# Mutating a nanobody against an oxidoreductase domain

Our target was an oxidoreductase FAD/NAD(P)-binding domain-containing protein from Microbacteriaceae.

Target sequence: MQLIAGGSGVVPLLAMARARAVADSAAPFRLLCSTRSPDDAMYADEISRLPPAAFTVSWVYTRQPPPGWPRTAGRVTDAELAQLCWPPAERPAVFVCGPTSFVEAVADALVRIGHEPARIRTERFGGSS

Starting nanobody, numbered sequentially along the chain: QVQLVESGGGLVQTGGSLRLSCAASGRTSLIRAVGWFRQAPGKEREFVSSILLLFPGTFYANSVKGRFTISRDNAKNTVYLQMNSLKAEDTAVYYCAASNNDFPPYRKPERYHYWGQGTQVTVSS

This is the structural model for those sequences.
Amino acid sequence: MQLIAGGSGVVPLLAMARARAVADSAAPFRLLCSTRSPDDAMYADEISRLPPAAFTVSWVYTRQPPPGWPRTAGRVTDAELAQLCWPPAERPAVFVCGPTSFVEAVADALVRIGHEPARIRTERFGGSS
Amino acid sequence: QVQLVESGGGLVQTGGSLRLSCAASGRTSLIRAVGWFRQAPGKEREFVSSILLLFPGTFYANSVKGRFTISRDNAKNTVYLQMNSLKAEDTAVYYCAASNNDFPPYRKPERYHYWGQGTQVTVSS
Repeated sequence: MQLIAGGSGVVPLLAMARARAVADSAAPFRLLCSTRSPDDAMYADEISRLPPAAFTVSWVYTRQPPPGWPRTAGRVTDAELAQLCWPPAERPAVFVCGPTSFVEAVADALVRIGHEPARIRTERFGGSS
Repeated sequence: QVQLVESGGGLVQTGGSLRLSCAASGRTSLIRAVGWFRQAPGKEREFVSSILLLFPGTFYANSVKGRFTISRDNAKNTVYLQMNSLKAEDTAVYYCAASNNDFPPYRKPERYHYWGQGTQVTVSS
């Protein structure tokens, strides 16, 4: 399973991760978190304590990365999604949650790199009220 | 699960060099960061160096900057610590550690989920 969060989009995905943490499952979840900076990261301590055999976590920073971070600030690219996520050949269930522009850009990129649209679920938070 | 094995420790004279290796096996695709820590007898475990694996960045304790270099061989699932200009105060057991999460800080042992058995480095004058 592939979880991809923008900003507060981490909230519903963390609920899924908590349910996984109590269940016996064969395949690890990959979590990709996009946030402005480490200080804006939601639930970073809880995410760090997820069972290490069941989860792997990667962080992308759009505004202000940590000191010495090797990646230039910005939204995740197609090449980075291909590197950070489960490959399309694994046919993962993919969940993308975050602001509308983030979700649309990421979902389009996942299709471009070969993920099946039917396996991508999106949930939009913020942006429209 | 992930297993880590350190090698390359030993006895060396002041000013000498050693290269430590940390070989990872098992589910190594889960690893996002690798760190080196050391512990001298009667002292707390201290941070030495770390490397991020997907966006390769390196970090060093002030006491080793300019003398130690952390690196990775992508083909071998192995992280190295090249230790040059060794001093008596570098004598310690050196531990390799790995994390499934690349969120800072990289200096804290509690951020690392997997640990090796350690390799002894002894620097004699």

All the structures and binding changes came from a predictive model's assessment of each interface, and none was measured.

## Design 1

Let's begin with two binder mutations, Leu30 to Phe in CDR1 and Asn101 to Ser in CDR3. Leu30 lay against the target's Pro28, Ala53 and Thr56, while Asn101 touched target Val57 and hydrogen-bonded to Ser48 and Trp59. When both mutations were introduced, predicted binding was greatly weakened, so the starting nanobody remained the parent, our best so far. The mutant could not be placed reliably on the target, which left no contacts to say which change was responsible.

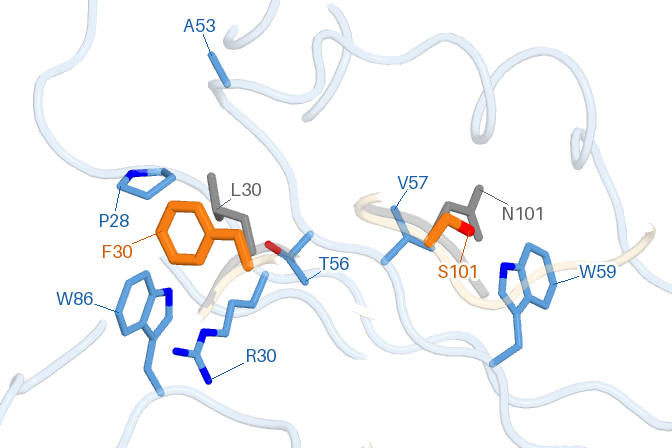
Leu30 to Phe and Asn101 to Ser, with old side chains gray, new ones orange, and target residues, including Pro28, Thr56 and Trp59, blue. Dashes in these pictures mark polar contacts in a single prediction; the text counts only contacts that most of the models share.

## Design 2

Next came Arg27 to Val in CDR1 and Tyr106 to Glu in CDR3. The arginine had hydrogen-bonded to the backbone of target Ala26, and the tyrosine had rested on target Trp69. The computed verdict was detrimental, and the parent stayed. Neither new residue held a contact. Binder Pro105 now reached Trp69, but binder Leu30 lost its backbone hydrogen bond to target Thr56. Trading an aromatic ring for a charge beside a tryptophan plausibly contributed.

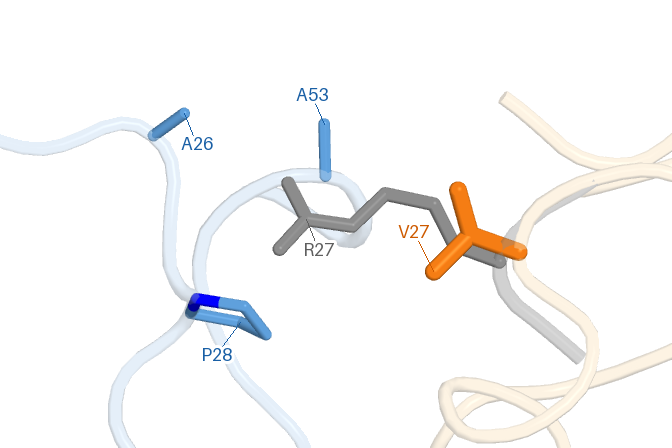
Arg27 to Val, with target Ala26, Pro28 and Ala53.

## Design 3

Now consider a single CDR1 mutation, Arg32 to Gln. Arg32 leaned on target Thr56 and hydrogen-bonded to Thr56 and Ser58, close to the positive charge of target Arg30. What glutamine did to predicted binding was weaken it, and it was dropped. It kept both hydrogen bonds and removed the like-charge pairing, but no longer packed against Thr56. Arginine's fit was apparently worth more than any repulsion cost.

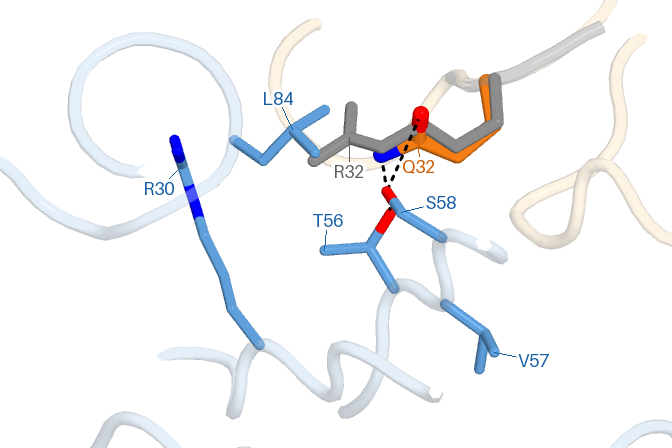
Arg32 to Gln, with target Arg30, Thr56 and Ser58.

## Design 4

In CDR3, Phe103 to Met was paired with Arg111 to His. The phenyl ring had sat among target Pro38, Ala41, Ala44 and Trp59, and the arginine had formed a salt bridge with target Asp45 and a hydrogen bond with Ser48. What the pair produced was much weaker modelled binding, so the parent stood. No dependable structure emerged. Losing the flat ring or the long, charged side chain could each have mattered.

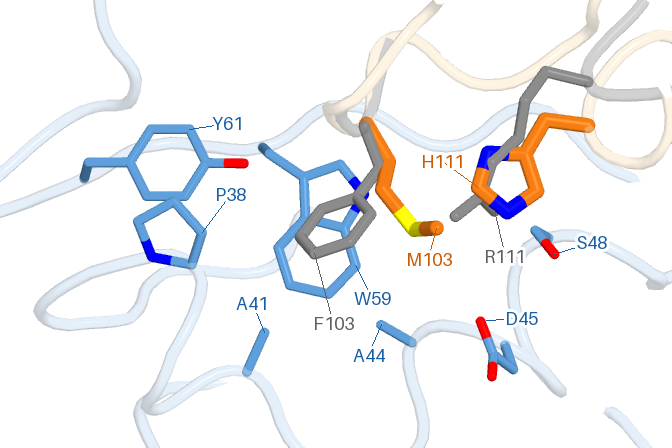
Phe103 to Met and Arg111 to His, with target Pro38, Asp45, Ser48 and Trp59.

## Design 5

That brings us to CDR2, with Leu52 to Val and Gly57 to Ala. Leu52 covered target Trp69 and Pro70, while Gly57 only grazed that proline. When these went into the parent, predicted binding was essentially unchanged, and they were not kept. The shorter valine reached only Trp69, and the alanine took up Pro70. One mutation may have supplied the packing that the other removed.

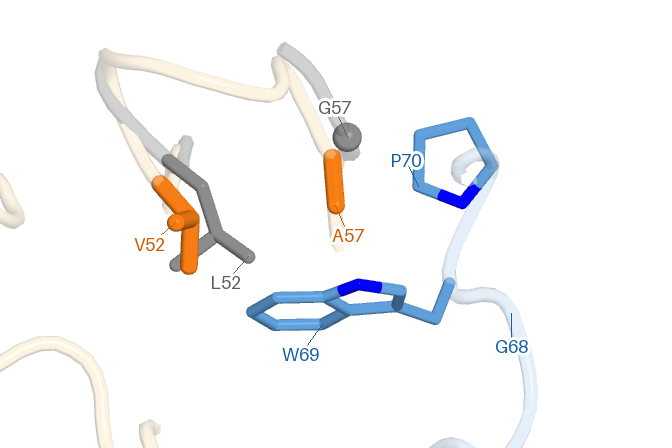
Leu52 to Val and Gly57 to Ala, with target Gly68, Trp69 and Pro70.

## Design 6

Here two acids arrived together, Leu30 to Asp and Tyr114 to Asp. The leucine had touched target Pro28, Ala53 and Thr56, and the CDR3 tyrosine had lain on target Pro52. The prediction judged the pair inconsequential, and the parent carried on. Asp114 made no lasting contact, but Asp30 formed a salt bridge with target Arg30 and a hydrogen bond with Thr56. Those polar interactions perhaps just offset the lost nonpolar contact.

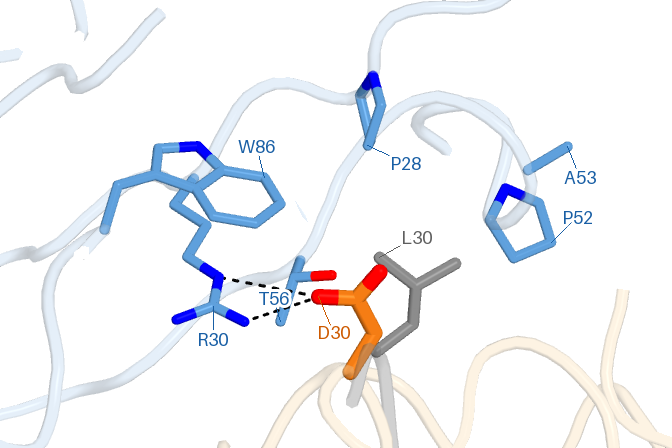
Leu30 to Asp, with target Pro28, Arg30 and Thr56.

## Design 7

We return to CDR3 for Tyr106 to Asp and Arg111 to Ser. These replaced the ring on target Trp69 and the arginine that engaged target Asp45 and Ser48. What they did to computed binding was weaken it severely, and both were discarded. There was no trustworthy arrangement to inspect. Both designs that replaced Arg111 had now fared badly, hinting that its charge helped, but each carried a second mutation.

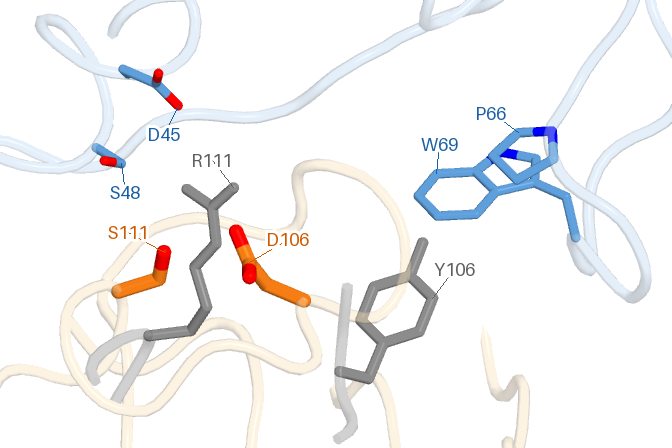
Tyr106 to Asp and Arg111 to Ser, with target Asp45, Ser48 and Trp69.

## Design 8

Arg32 to Leu put a hydrocarbon where the binder had hydrogen-bonded to target Thr56 and Ser58. It produced weaker predicted binding, so arginine stayed. Leucine settled against target Thr56, Val57 and Ser58, but its side chain could not bond to the hydroxyls, and binder Leu30 lost its backbone bond to Thr56. Recall that glutamine had offered the hydrogen bonds without the packing. This position seemed to need both.

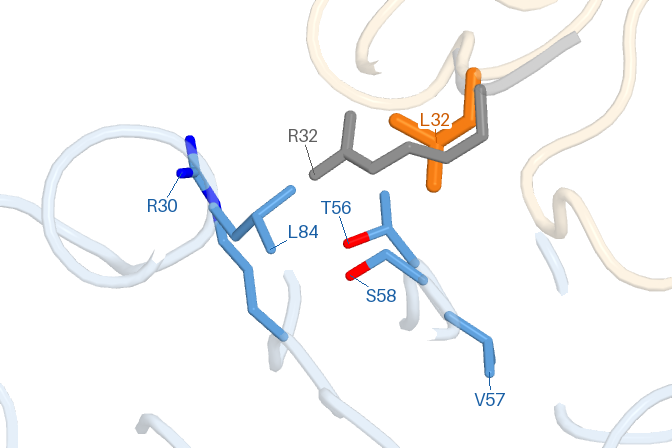
Arg32 to Leu, with target Thr56, Val57 and Ser58.

## Design 9

Leu30 to Phe then appeared alone, enlarging the side chain beside target Pro28, Ala53 and Thr56. When it was introduced, predicted binding improved, and this design became the parent. Phe30 kept Pro28 and Thr56, including the backbone hydrogen bond, and exchanged Ala53 for the target's Phe55 and Trp86. Reaching those two aromatic residues probably explained the gain. It also pointed to Asn101 to Ser as the likely source of trouble in design 1.

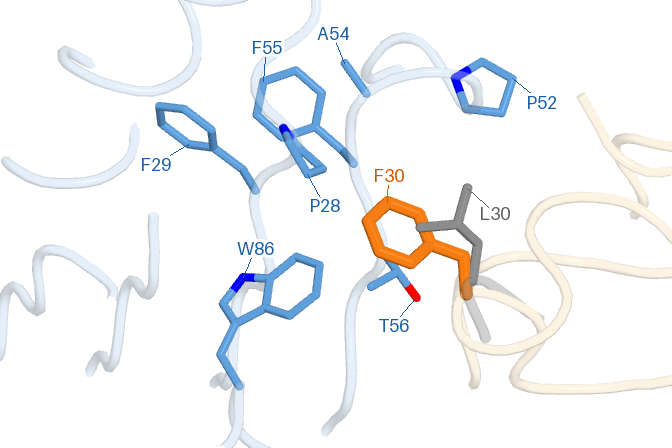
Leu30 to Phe, with target Pro28, Phe55, Thr56 and Trp86.

## Design 10

At the same position, Phe30 to Arg replaced the ring that lay among target Pro28, Phe55, Thr56 and Trp86. The modelled verdict was unfavorable, and phenylalanine was retained. The arginine hydrogen-bonded to the backbone of target Pro52 and Ala53 but gave up the ring's packing. Binder residues 30, 32 and 100 also lost hydrogen bonds to Thr56, so the cost likely extended beyond the mutated side chain.

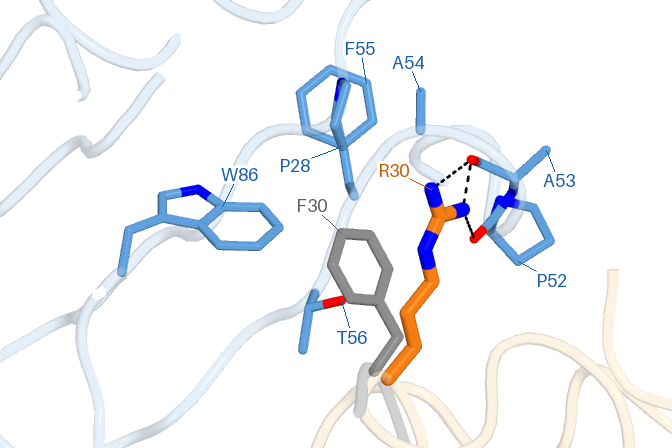
Phe30 to Arg, with target Pro52, Ala53, Phe55 and Trp86.

## Design 11

Now take Leu54 to Val in CDR2, together with Tyr106 to Phe. Leu54 touched target Leu84 and bonded through its backbone to Gln83, while Tyr106 lay on target Trp69. What these mutations did to predicted binding was strengthen it, and both were carried forward. Val54 kept the old contacts and added packing against Gln83, and Phe106 still met Trp69. The tyrosine's hydroxyl looked dispensable, although we cannot credit either mutation alone.

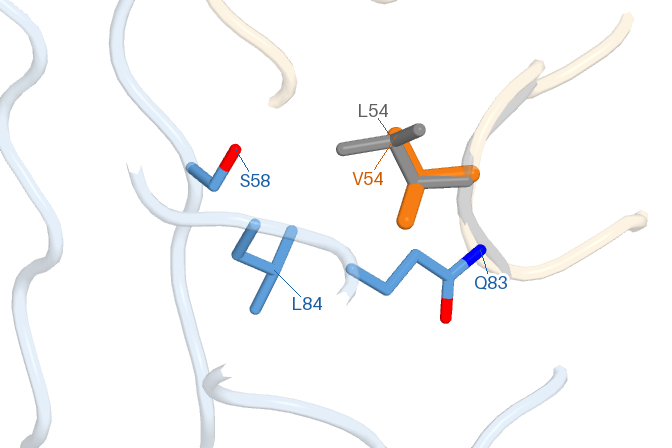
Leu54 to Val, with target Ser58, Gln83 and Leu84.

## Design 12

Ala33 to Val in CDR1 and Ser99 to Arg in CDR3 changed two residues that had no consistent contact with the target. What they produced was tighter computed binding, giving us a new parent. Neither replacement engaged the target either. Elsewhere, binder Pro104 regained a contact with target Pro38 that the previous design had lost, while binder Arg111 and His113 lost hydrogen bonds to target Ser48. The contacts did not explain this gain, and an effect on loop shape was only a possibility.

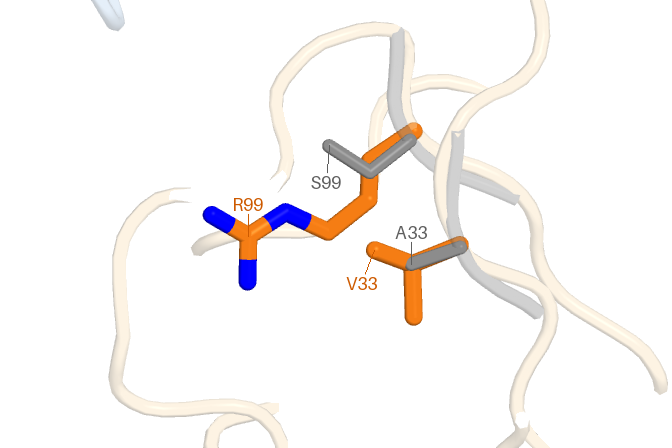
Ala33 to Val and Ser99 to Arg, with no target residue near enough to draw.

## Design 13

Asn100 to Leu exchanged an amide in CDR3 for a nonpolar group of similar size. The asparagine's side chain had hydrogen-bonded to the backbone of target Pro52 and Phe55, and its main chain to Thr56 and Val57. With leucine in place, predicted binding fell sharply, and the parent was kept. The main-chain bonds survived and leucine nestled against Pro52 and Thr56, but the side-chain bonds were gone. Packing apparently could not replace a polar partner for the target's backbone.

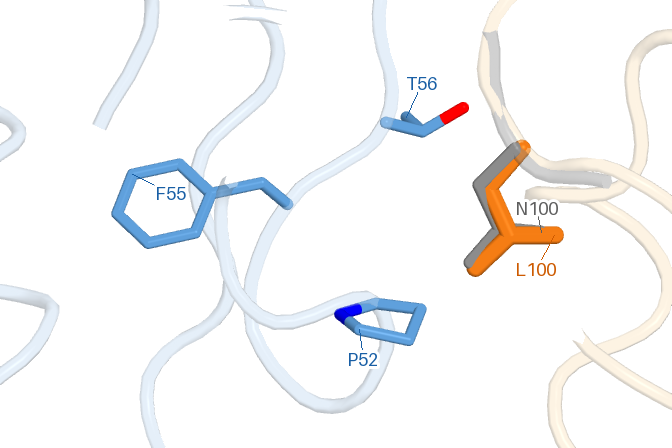
Asn100 to Leu, with target Pro52, Phe55 and Thr56.

## Design 14

Leu52 to Ser came with Asn100 to Arg. The leucine had covered target Trp69 and Pro70, and the asparagine had made the hydrogen bonds we just discussed. The predicted verdict was strongly detrimental, and neither mutation was adopted. The binder's placement was too uncertain to read contacts from. Arginine may have been too long for the amide's site, and serine offered little nonpolar surface, but their effects could not be separated.

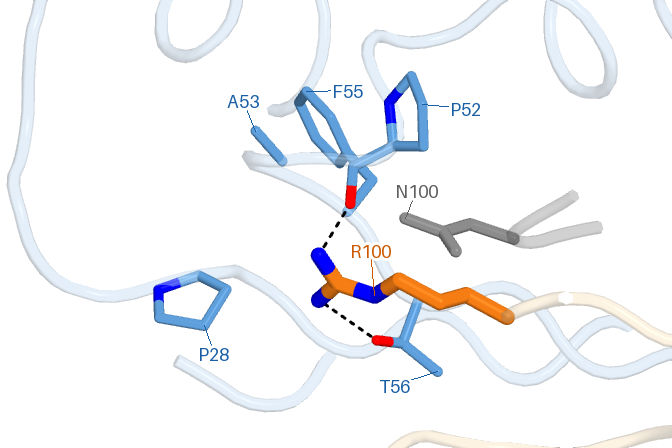
Asn100 to Arg, with target Pro52, Ala53, Phe55 and Thr56.

## Design 15

Phe103 to Trp enlarged the ring facing target Pro38, Ala41, Ala44 and Trp59, while Tyr114 to Val shortened a residue that touched target Pro52 and bonded to its backbone. What they did to expected binding was leave it about as it was, so the parent remained. Tryptophan kept the ring's neighbors and added target Ser48, whereas Val114 fell out of contact. Binder Asn101 also lost its hydrogen bonds to Ser48 and Trp59. Gains and losses may have cancelled, and those Asn101 bonds were evidently not essential in every setting.

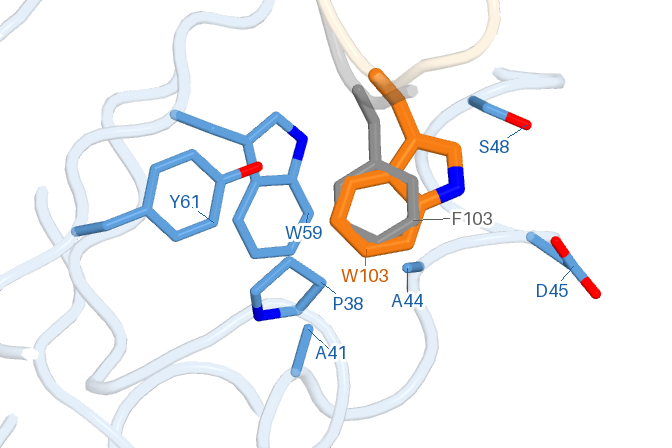
Phe103 to Trp, with target Pro38, Ala41, Ala44, Ser48 and Trp59.

## Design 16

Back in CDR1, Phe30 to Glu accompanied Arg32 to Lys. Phe30 lay against target Pro28, Arg30, Phe55, Thr56 and Trp86, and Arg32 bonded to Thr56 and Ser58. The pair produced far weaker predicted binding and was set aside. Glutamate made a salt bridge with target Arg30 but lost both aromatic neighbors. Lysine bonded only to Ser58, and binder Asn100 lost its backbone bond to Thr56. An acid had been tolerated in design 6, but there it replaced leucine and Arg32 was intact, so there was probably less to lose.

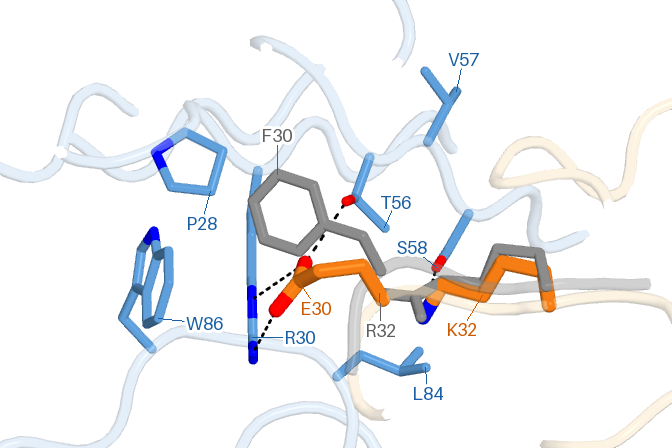
Phe30 to Glu and Arg32 to Lys, with target Arg30, Thr56, Ser58 and Trp86.

## Design 17

Asn100 to Phe was combined with His113 to Leu, both in CDR3. The asparagine's amide had bonded to the backbone of target Pro52 and Phe55, and the histidine had rested on Pro52. When both were introduced, modelled binding was greatly weakened, and the parent held. Leu113 still touched Pro52, and Phe100 kept its main-chain bonds and lay on Pro52 and Thr56. As in design 13, the missing amide was the likeliest cause, although neighboring contacts also slipped.

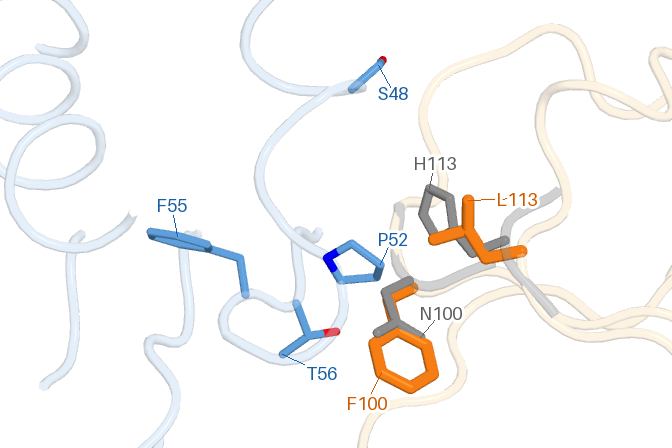
Asn100 to Phe and His113 to Leu, with target Ser48, Pro52, Phe55 and Thr56.

## What this target wanted from a binder

The best overall was design 12, predicted to bind far better than the starting nanobody. It carried Leu30 to Phe, Ala33 to Val, Leu54 to Val, Ser99 to Arg and Tyr106 to Phe.

Final sequence: QVQLVESGGGLVQTGGSLRLSCAASGRTSFIRVVGWFRQAPGKEREFVSSILLVFPGTFYANSVKGRFTISRDNAKNTVYLQMNSLKAEDTAVYYCAARNNDFPPFRKPERYHYWGQGTQVTVSS

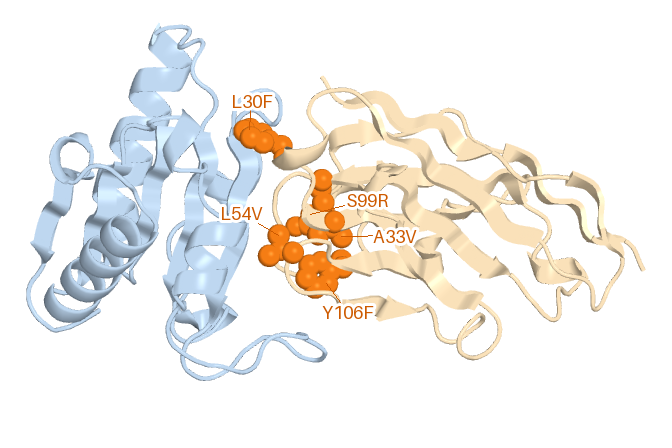
The whole final complex, with the target pale blue, the binder pale orange, and side chains that differ from the start as orange spheres.

So what should you take away? The clearest preferences lay around the target strand from Phe55 to Trp59. The predictions favored phenylalanine at binder position 30, reaching target Phe55 and Trp86, and arginine at 32, combining packing with hydrogen bonds to target Thr56 and Ser58. They strongly favored asparagine at 100 for its bonds to the target's backbone and, less directly, asparagine at 101. Binder Asp102, never mutated, joined Asn100 in pairing with the backbone of target Val57.

Around that core, the favored designs kept aromatic rings at binder position 103, beside target Trp59, and at 106, against target Trp69, with nonpolar residues at 52, 54 and the untested 55 in CDR2. Val33 and Arg99 were favored as a pair, for reasons that stayed unclear. Arg111 looked worth keeping, though it was never changed alone and its salt bridge was not among the final contacts.

The predictions argued against nonpolar replacements for Asn100, glutamine or leucine at 32, and a charge in place of Phe30. From paired mutations only, they also discouraged acids at 106. A new contact was generally not enough to improve predicted binding when it cost existing aromatic packing or well-placed hydrogen bonds.